Our target is a DUF5615 family PIN-like protein from Longimicrobium sp., with this sequence: MRVLLDEQIDQRLRKRFGDEFEVRAVLEVGWAGLKNGALLRAAEREYDVFVTMDRGIPHQQNIPNFQLGIVVVRAKSNRFVDLSLLVPQIEAALRVSKPGTVVYASADGPA

We start from this 74-residue minibinder: MSIKEIIKIIIKIIFNIPDAKPQKVIKYLRFLRRLANKYPGIQNNPDYKLAVRLLSRRAIRLQDQEEKEEELLQ

The site combines an acidic patch at the target's Asp6, Glu7 and Asp54, a basic stretch at Arg12, Arg14 and Lys15, an exposed Leu27, and a loop from Ala32 to Lys35. The binder meets it mainly with its second and fourth helices.

All the structures and binding outcomes here are computed, and none has been measured. Each variant is built from the best design so far, which we call the reference, and compared with it.

## Variant 1: positions 59 and 63

We begin with Ala59Thr and Gln63Arg, both in the binder's fourth helix. Ala59 rests against the target's Leu27, while Gln63 touches its Asp10 and hydrogen-bonds to the backbone of its Gln11.

The modelled interaction gets much weaker, with no reliable placement of the binder, so the starting design remains the reference. Threonine's branched side chain may fit poorly beside Leu27, but this pair alone cannot tell us.

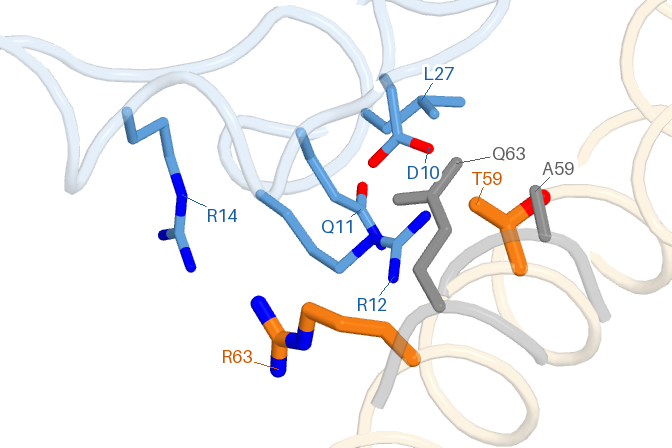
Ala59Thr and Gln63Arg near the target's Asp10, Gln11 and Leu27, with old side chains gray, new ones orange and target residues blue. Each close-up shows one of several predicted models, with close polar atoms joined by dashes; a bond that most other predictions lack is treated as absent in the text.

## Variant 2: positions 7 and 63

Now Gln63Arg comes with Ile7Val, in the binder's first helix, where isoleucine makes no steady target contact.

This variant outperforms the start in silico and becomes the reference. Arg63 hydrogen-bonds to the target's Gln11 and forms a salt bridge with its Glu28, despite lying against the like-charged Arg14. Elsewhere, binder Gln23, Leu29 and Glu67 gain contacts, while Ile60 loosens from the target's Leu27. Val7 stays off the interface, so arginine's reach and charge are the likelier cause, which casts suspicion on Ala59Thr in the previous pair.

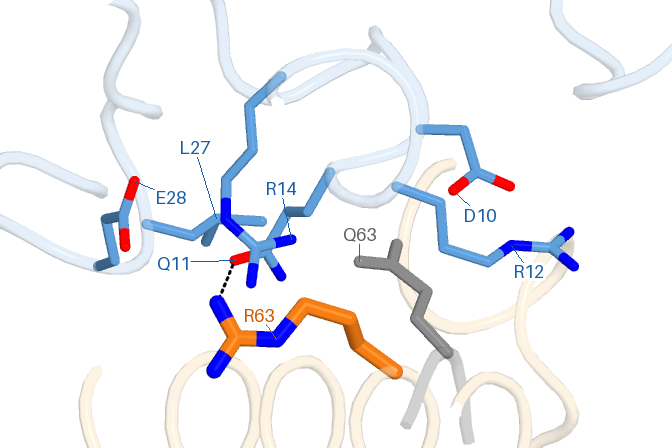
Gln63Arg among the target's Gln11, Arg14 and Glu28.

## Variant 3: positions 29, 30 and 43

Next come Leu29Ala, Arg30Asn and Gln43Ala. In the binder's second helix, Leu29 meets the target's Leu27 and Arg30 its Gln8. Gln43, in the third helix, hydrogen-bonds to the backbone of the target's Lys35.

Predicted binding falls sharply, and no convincing complex emerges. All three side chains shrink, probably giving up both packing and a hydrogen bond. We keep the reference.

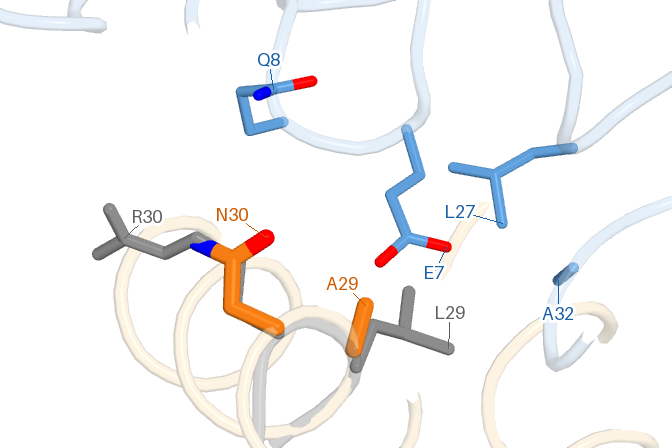
Leu29Ala and Arg30Asn, overlaid on the reference pose, near the target's Gln8 and Leu27.

## Variant 4: positions 3, 15 and 56

Here we have Ile3Tyr, Phe15Lys and Ser56Thr. The first two sit in the binder's first helix, without steady target contacts. Ser56, in the fourth, just grazes the target's Leu27 and Ala32.

The modelled interaction gets stronger, and all three are carried forward. Thr56 now packs against Leu27, plausibly through its extra methyl group. Tyr3 and Lys15 stay off the interface, though they could contribute indirectly.

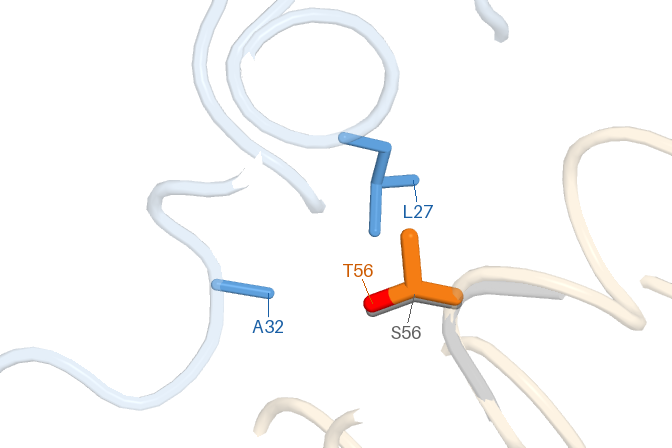
Ser56Thr beside the target's Leu27 and Ala32.

## Variant 5: positions 56 and 60

Thr56Tyr and Ile60Lys change neighboring turns of the binder's fourth helix. Thr56 lies against the target's Leu27, and Ile60 only brushes its Gln11, Leu27 and Glu28.

In silico, the pair underperforms badly, yielding no dependable pose, and is dropped. A ring may be too large at 56, or a charge unwelcome beside the hydrophobic leucine.

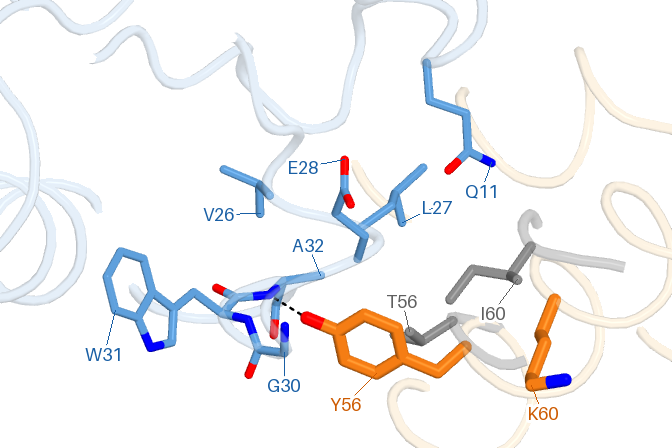
Thr56Tyr and Ile60Lys around the target's Leu27, Glu28 and Ala32.

## Variant 6: positions 48, 60 and 70

Staying on that helix, consider Tyr48Arg, Ile60Leu and Glu70Asp. Tyr48 covers the target's Gly33 and hydrogen-bonds to its backbone, Ile60 is at the fringe of the interface, and Glu70 pairs with the target's Arg12.

The modelled interaction gets weaker, so the reference stands. Yet Arg48 and Asp70 keep the old contacts, and Leu60 adds packing on the target's Leu27 and Glu28. The cost may lie farther away, where binder Ala36 and Asn37 lose packing against the target's Lys35 and Asn36.

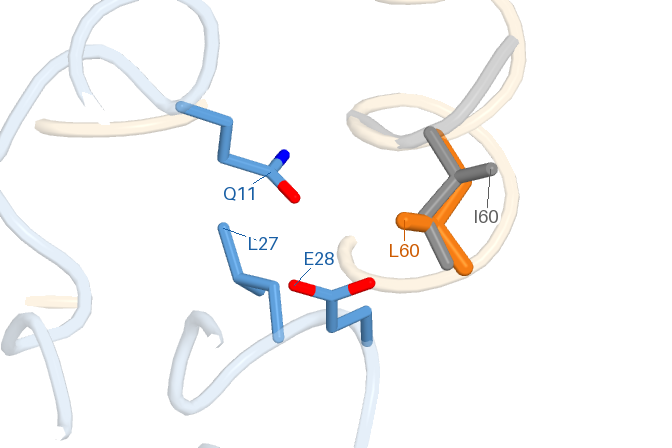
Ile60Leu near the target's Gln11, Leu27 and Glu28.

## Variant 7: positions 66 and 67

What about Glu66Gln with Glu67Arg? Binder Glu66 forms a salt bridge with the target's Arg12 but sits close to its acidic Asp10. Glu67 touches that arginine and pairs with the target's Arg14 and Lys15.

Computed binding is far weaker, the binder finds no clear position, and neither replacement stays. The likely problem is Arg67, which puts a positive charge among three others.

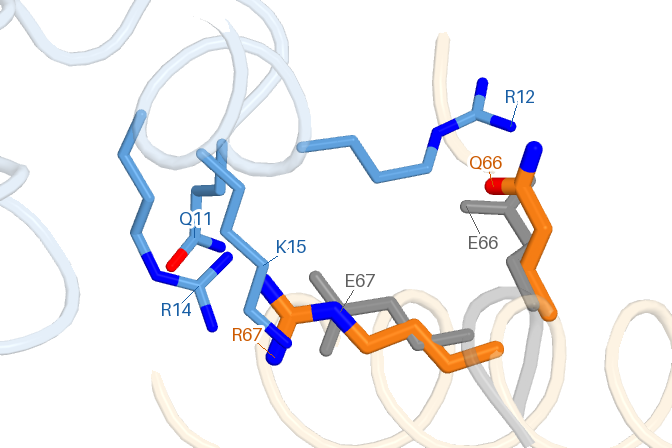
Glu66Gln and Glu67Arg, overlaid on the reference pose, facing the target's Arg12, Arg14 and Lys15.

## Variant 8: positions 22 and 66

We now take Pro22Leu and Glu66Lys. Pro22, in the binder's second helix, has no steady target contact, and Glu66 still lies between the target's Arg12 and Asp10.

This combination outperforms the reference in silico and replaces it. Lys66 gives up the salt bridge but still packs on Arg12, and Leu22 lightly touches Asp10. Relieving repulsion with Asp10 may outweigh the lost bridge, or leucine may suit the helix better than proline. We cannot separate the two.

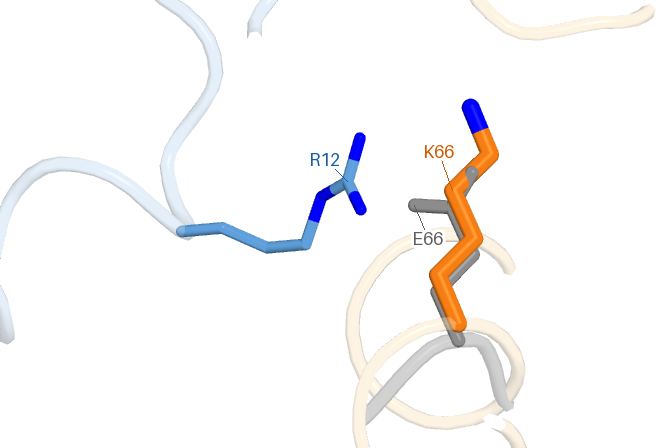
Glu66Lys beside the target's Arg12.

## Variant 9: positions 29 and 56

Leu29Asn and Thr56Ser alter two binder residues that both press on the target's Leu27.

The modelled interaction gets much weaker, without a trustworthy pose, and we set the pair aside. Both replacements remove nonpolar surface from around that leucine. Earlier references carried Ser56 and still had defined poses, so Asn29 is the stronger suspect.

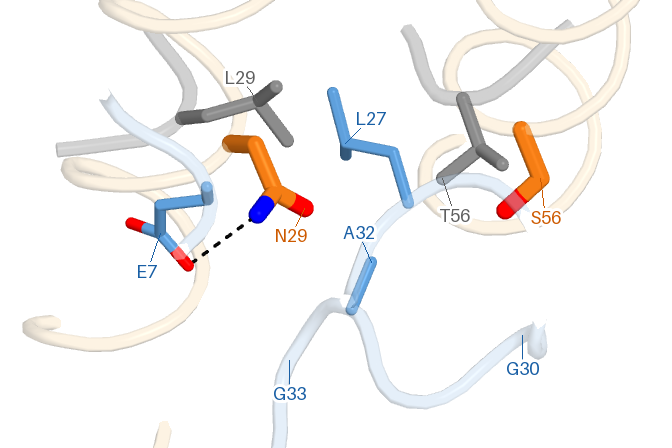
Leu29Asn and Thr56Ser near the target's Leu27 and Ala32.

## Variant 10: positions 52 and 70

Next are Val52Ala and Glu70Asn. Binder Val52 sits against the target's Ala32 and Gly33, and Glu70 makes its salt bridge with the target's Arg12.

This variant underperforms by a wide margin in silico and is discarded. Ala52 hardly reaches Ala32, and neutral Asn70 has no steady partner. Binder Arg63 also loses its bridge to the target's Glu28, suggesting that the loosening spreads beyond the replaced residues.

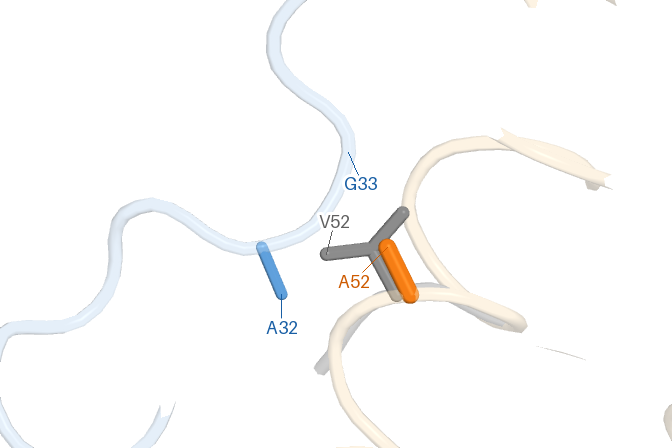
Val52Ala opposite the target's Ala32 and Gly33.

## Variant 11: positions 37 and 60

Here Asn37Ala accompanies Ile60Leu. Asn37, in the binder's second helix, packs on the target's Lys35 and Asn36 and hydrogen-bonds to the latter's backbone. Ile60 makes only glancing contacts.

Predicted binding drops steeply, leaving the reference in place. Leu60 packs on the target's Leu27, and binder Arg33 gains a hydrogen bond to Asn36. But Ala37 scarcely touches Lys35, and binder Ala36 and Gln43 lose their hold on it too. Asparagine's amide may help seat this whole edge.

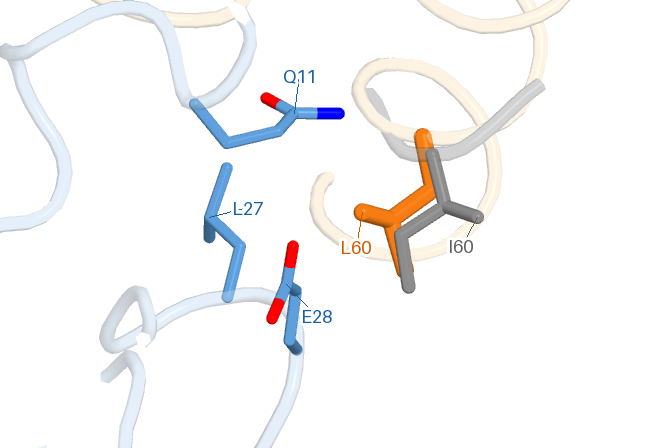
Ile60Leu beside the target's Leu27, with Gln11 and Glu28 nearby.

## Variant 12: positions 30 and 70

Arg30Tyr and Glu70Trp introduce two aromatic rings. Binder Arg30 lies against the target's Gln8, and Glu70 pairs with its Arg12.

The modelled interaction gets far weaker, so neither is kept. Tyr30 retains Gln8 and even hydrogen-bonds to the target's Asp54. Trp70, however, makes no steady contact, and binder Gln23 and Tyr48 each lose an interaction. The missing salt bridge may matter, as may the loss of positive charge near the acidic patch.

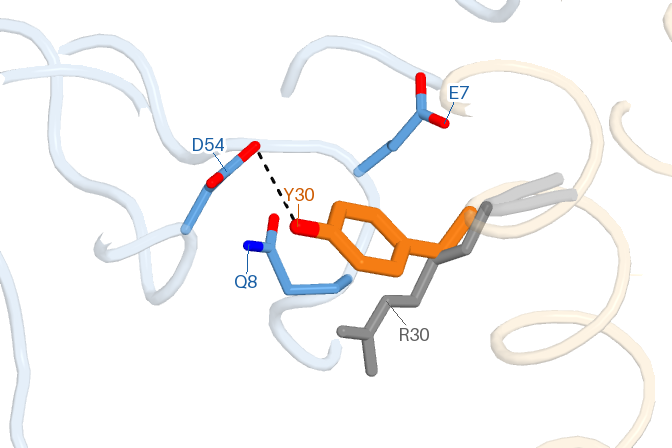
Arg30Tyr near the target's Glu7, Gln8 and Asp54.

## Variant 13: positions 23 and 37

Gln23Met and Asn37Ile lie toward opposite ends of the binder's second helix. Gln23 hydrogen-bonds to the target's Asn78 and touches its Arg79, while Asn37 bonds to the backbone of its Asn36.

In silico, this falls far behind the reference, which we retain. No credible pose is found, perhaps because neither hydrophobic side chain can supply the amide's hydrogen bond.

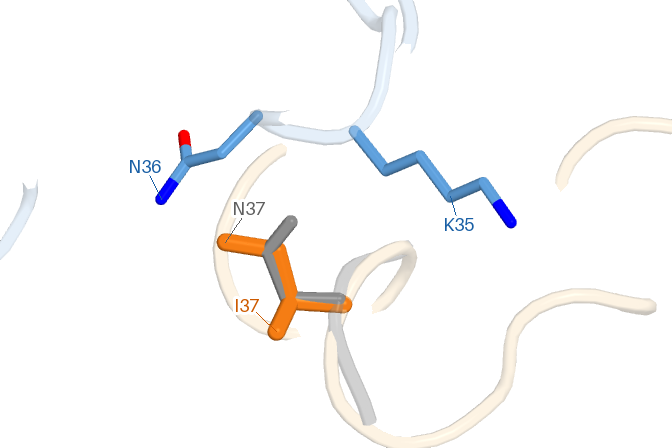
Asn37Ile, overlaid on the reference pose, beside the target's Lys35 and Asn36.

## Variant 14: positions 26 and 52

Now consider Ile26Glu and Val52Glu. Binder Ile26 packs against the target's Gln8, and Val52 against its Ala32 and Gly33.

The computed interaction weakens greatly, with no settled complex, and the reference holds. Burying carboxylates without positive partners is probably costly, and Glu26 could also be repelled by the acidic patch.

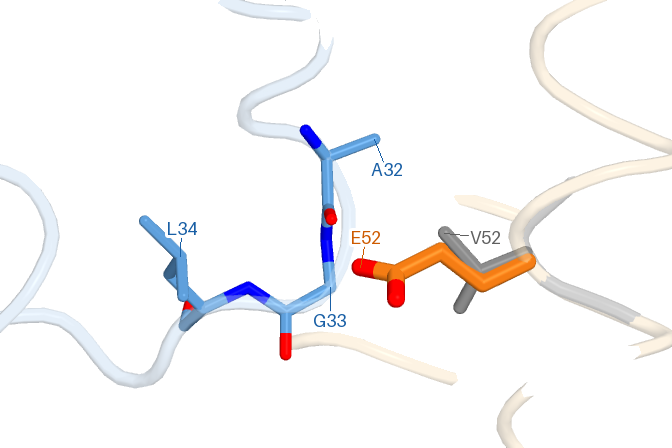
Val52Glu, overlaid on the reference pose, against the target's Ala32, Gly33 and Leu34.

## Variant 15: positions 36, 43 and 63

This variant combines Ala36Asp, Gln43His and Arg63Asn. Binder Ala36 touches the target's Lys35, and Gln43 bonds to that lysine's backbone. Arg63 spans the target's Gln11, Arg14 and Glu28.

It underperforms heavily in silico, gives no reliable pose and is not adopted. Asn63 lacks the length and charge for the Glu28 bridge, and the other two replacements may disturb the fit around Lys35.

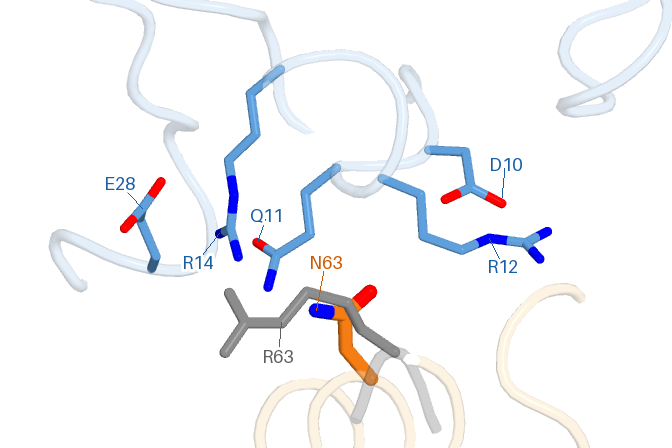
Arg63Asn near the target's Gln11, Arg14 and Glu28.

## Variant 16: positions 48, 67 and 70

Take Tyr48His, Glu67Arg and Glu70Asp together. Binder Tyr48 holds the target's Gly33, while the two glutamates face its Arg12, Arg14 and Lys15.

Modelled binding is much weaker, the placement is uncertain, and the reference is unchanged. Asp70 kept its salt bridge in variant 6, so repulsion at Arg67 again seems likelier, although the shorter His48 may contribute.

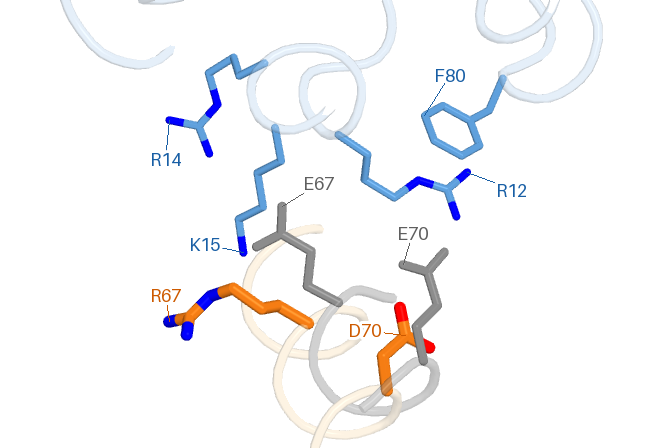
Glu67Arg and Glu70Asp facing the target's Arg12, Arg14 and Lys15.

## Variant 17: positions 37 and 67

Asn37Tyr and Glu67Tyr replace the binder's contacts with the target's Lys35 and Asn36 at one edge, and its salt bridges to Arg14 and Lys15 at the other.

Predicted binding suffers greatly, no firm pose appears, and we keep the reference. Tyrosine may be too bulky for asparagine's backbone bond, and it lacks glutamate's charge.

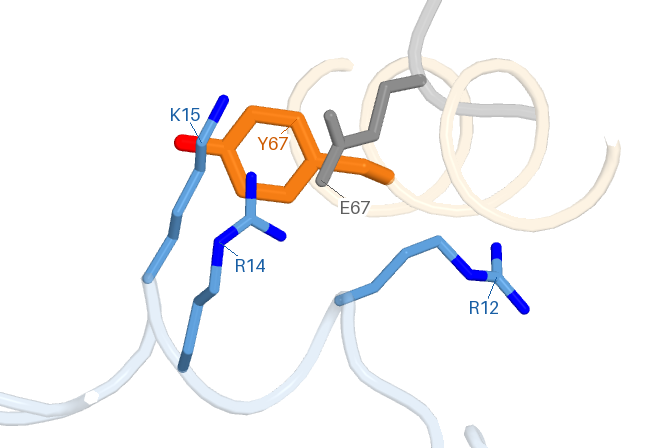
Glu67Tyr, overlaid on the reference pose, near the target's Arg12, Arg14 and Lys15.

## Variant 18: positions 33 and 43

We turn to Arg33Ala and Gln43Ala. Binder Arg33 forms salt bridges with the target's Asp6 and Glu7, and Gln43 hydrogen-bonds to the backbone of its Lys35.

The modelled interaction gets much weaker, with no well-defined complex, so both are rejected. Alanine can make none of these bonds, and leaving the acidic patch without its partner is plausibly a large part of the cost.

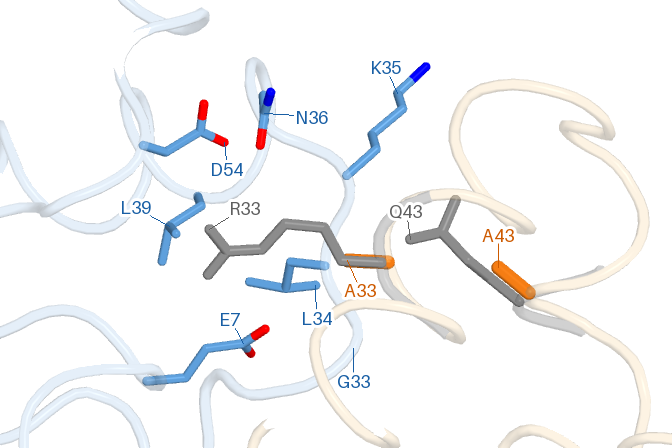
Arg33Ala and Gln43Ala, overlaid on the reference pose, near the target's Glu7, Lys35 and Asp54.

## The design and its target

The best design overall is variant 8: MSYKEIVKIIIKIIKNIPDAKLQKVIKYLRFLRRLANKYPGIQNNPDYKLAVRLLTRRAIRLRDQKEKEEELLQ

It carries Ile3Tyr, Ile7Val, Phe15Lys, Pro22Leu, Ser56Thr, Gln63Arg and Glu66Lys. It far outperforms the start in silico, and its interface is predicted with confidence.

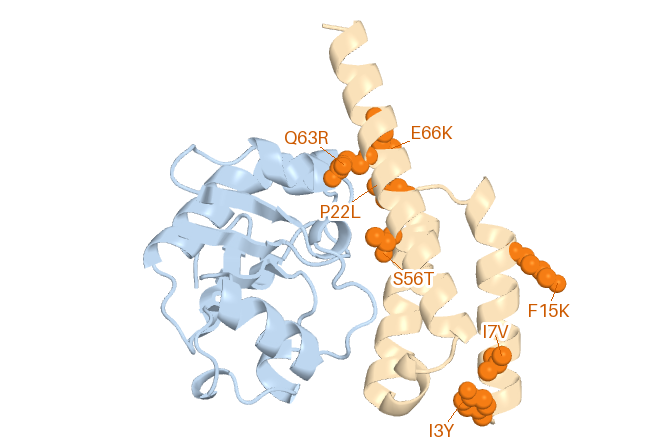
The whole final complex, with the target pale blue, the binder pale orange and side chains that differ from the start as orange spheres.

So what does this target want? Because the replacements came in groups, each preference is an inference. The predictions favor matched charges: binder Arg33 at the target's Asp6 and Glu7, Arg63 reaching its Glu28, and Glu67 and Glu70 facing its basic stretch. Position 66, near the target's Asp10, need not be acidic and accommodates lysine.

They also favor modest nonpolar surfaces, with binder Leu29 and Thr56 against the target's Leu27, Val52 against its Ala32 and Gly33, and Ile26 alongside Arg30 against its Gln8. Around the edges, they favor hydrogen bonds from binder Gln23 to the target's Asn78, and from Asn37, Gln43 and Tyr48 to the backbone between its Gly33 and Asn36.

The predictions argue against a positive charge at binder position 67, a neutral residue at 70, and swapping those amides for nonpolar or aromatic groups. They likewise discourage shrinking or charging the nonpolar contacts, or crowding the target's Leu27 with bulk at binder positions 56 and 59.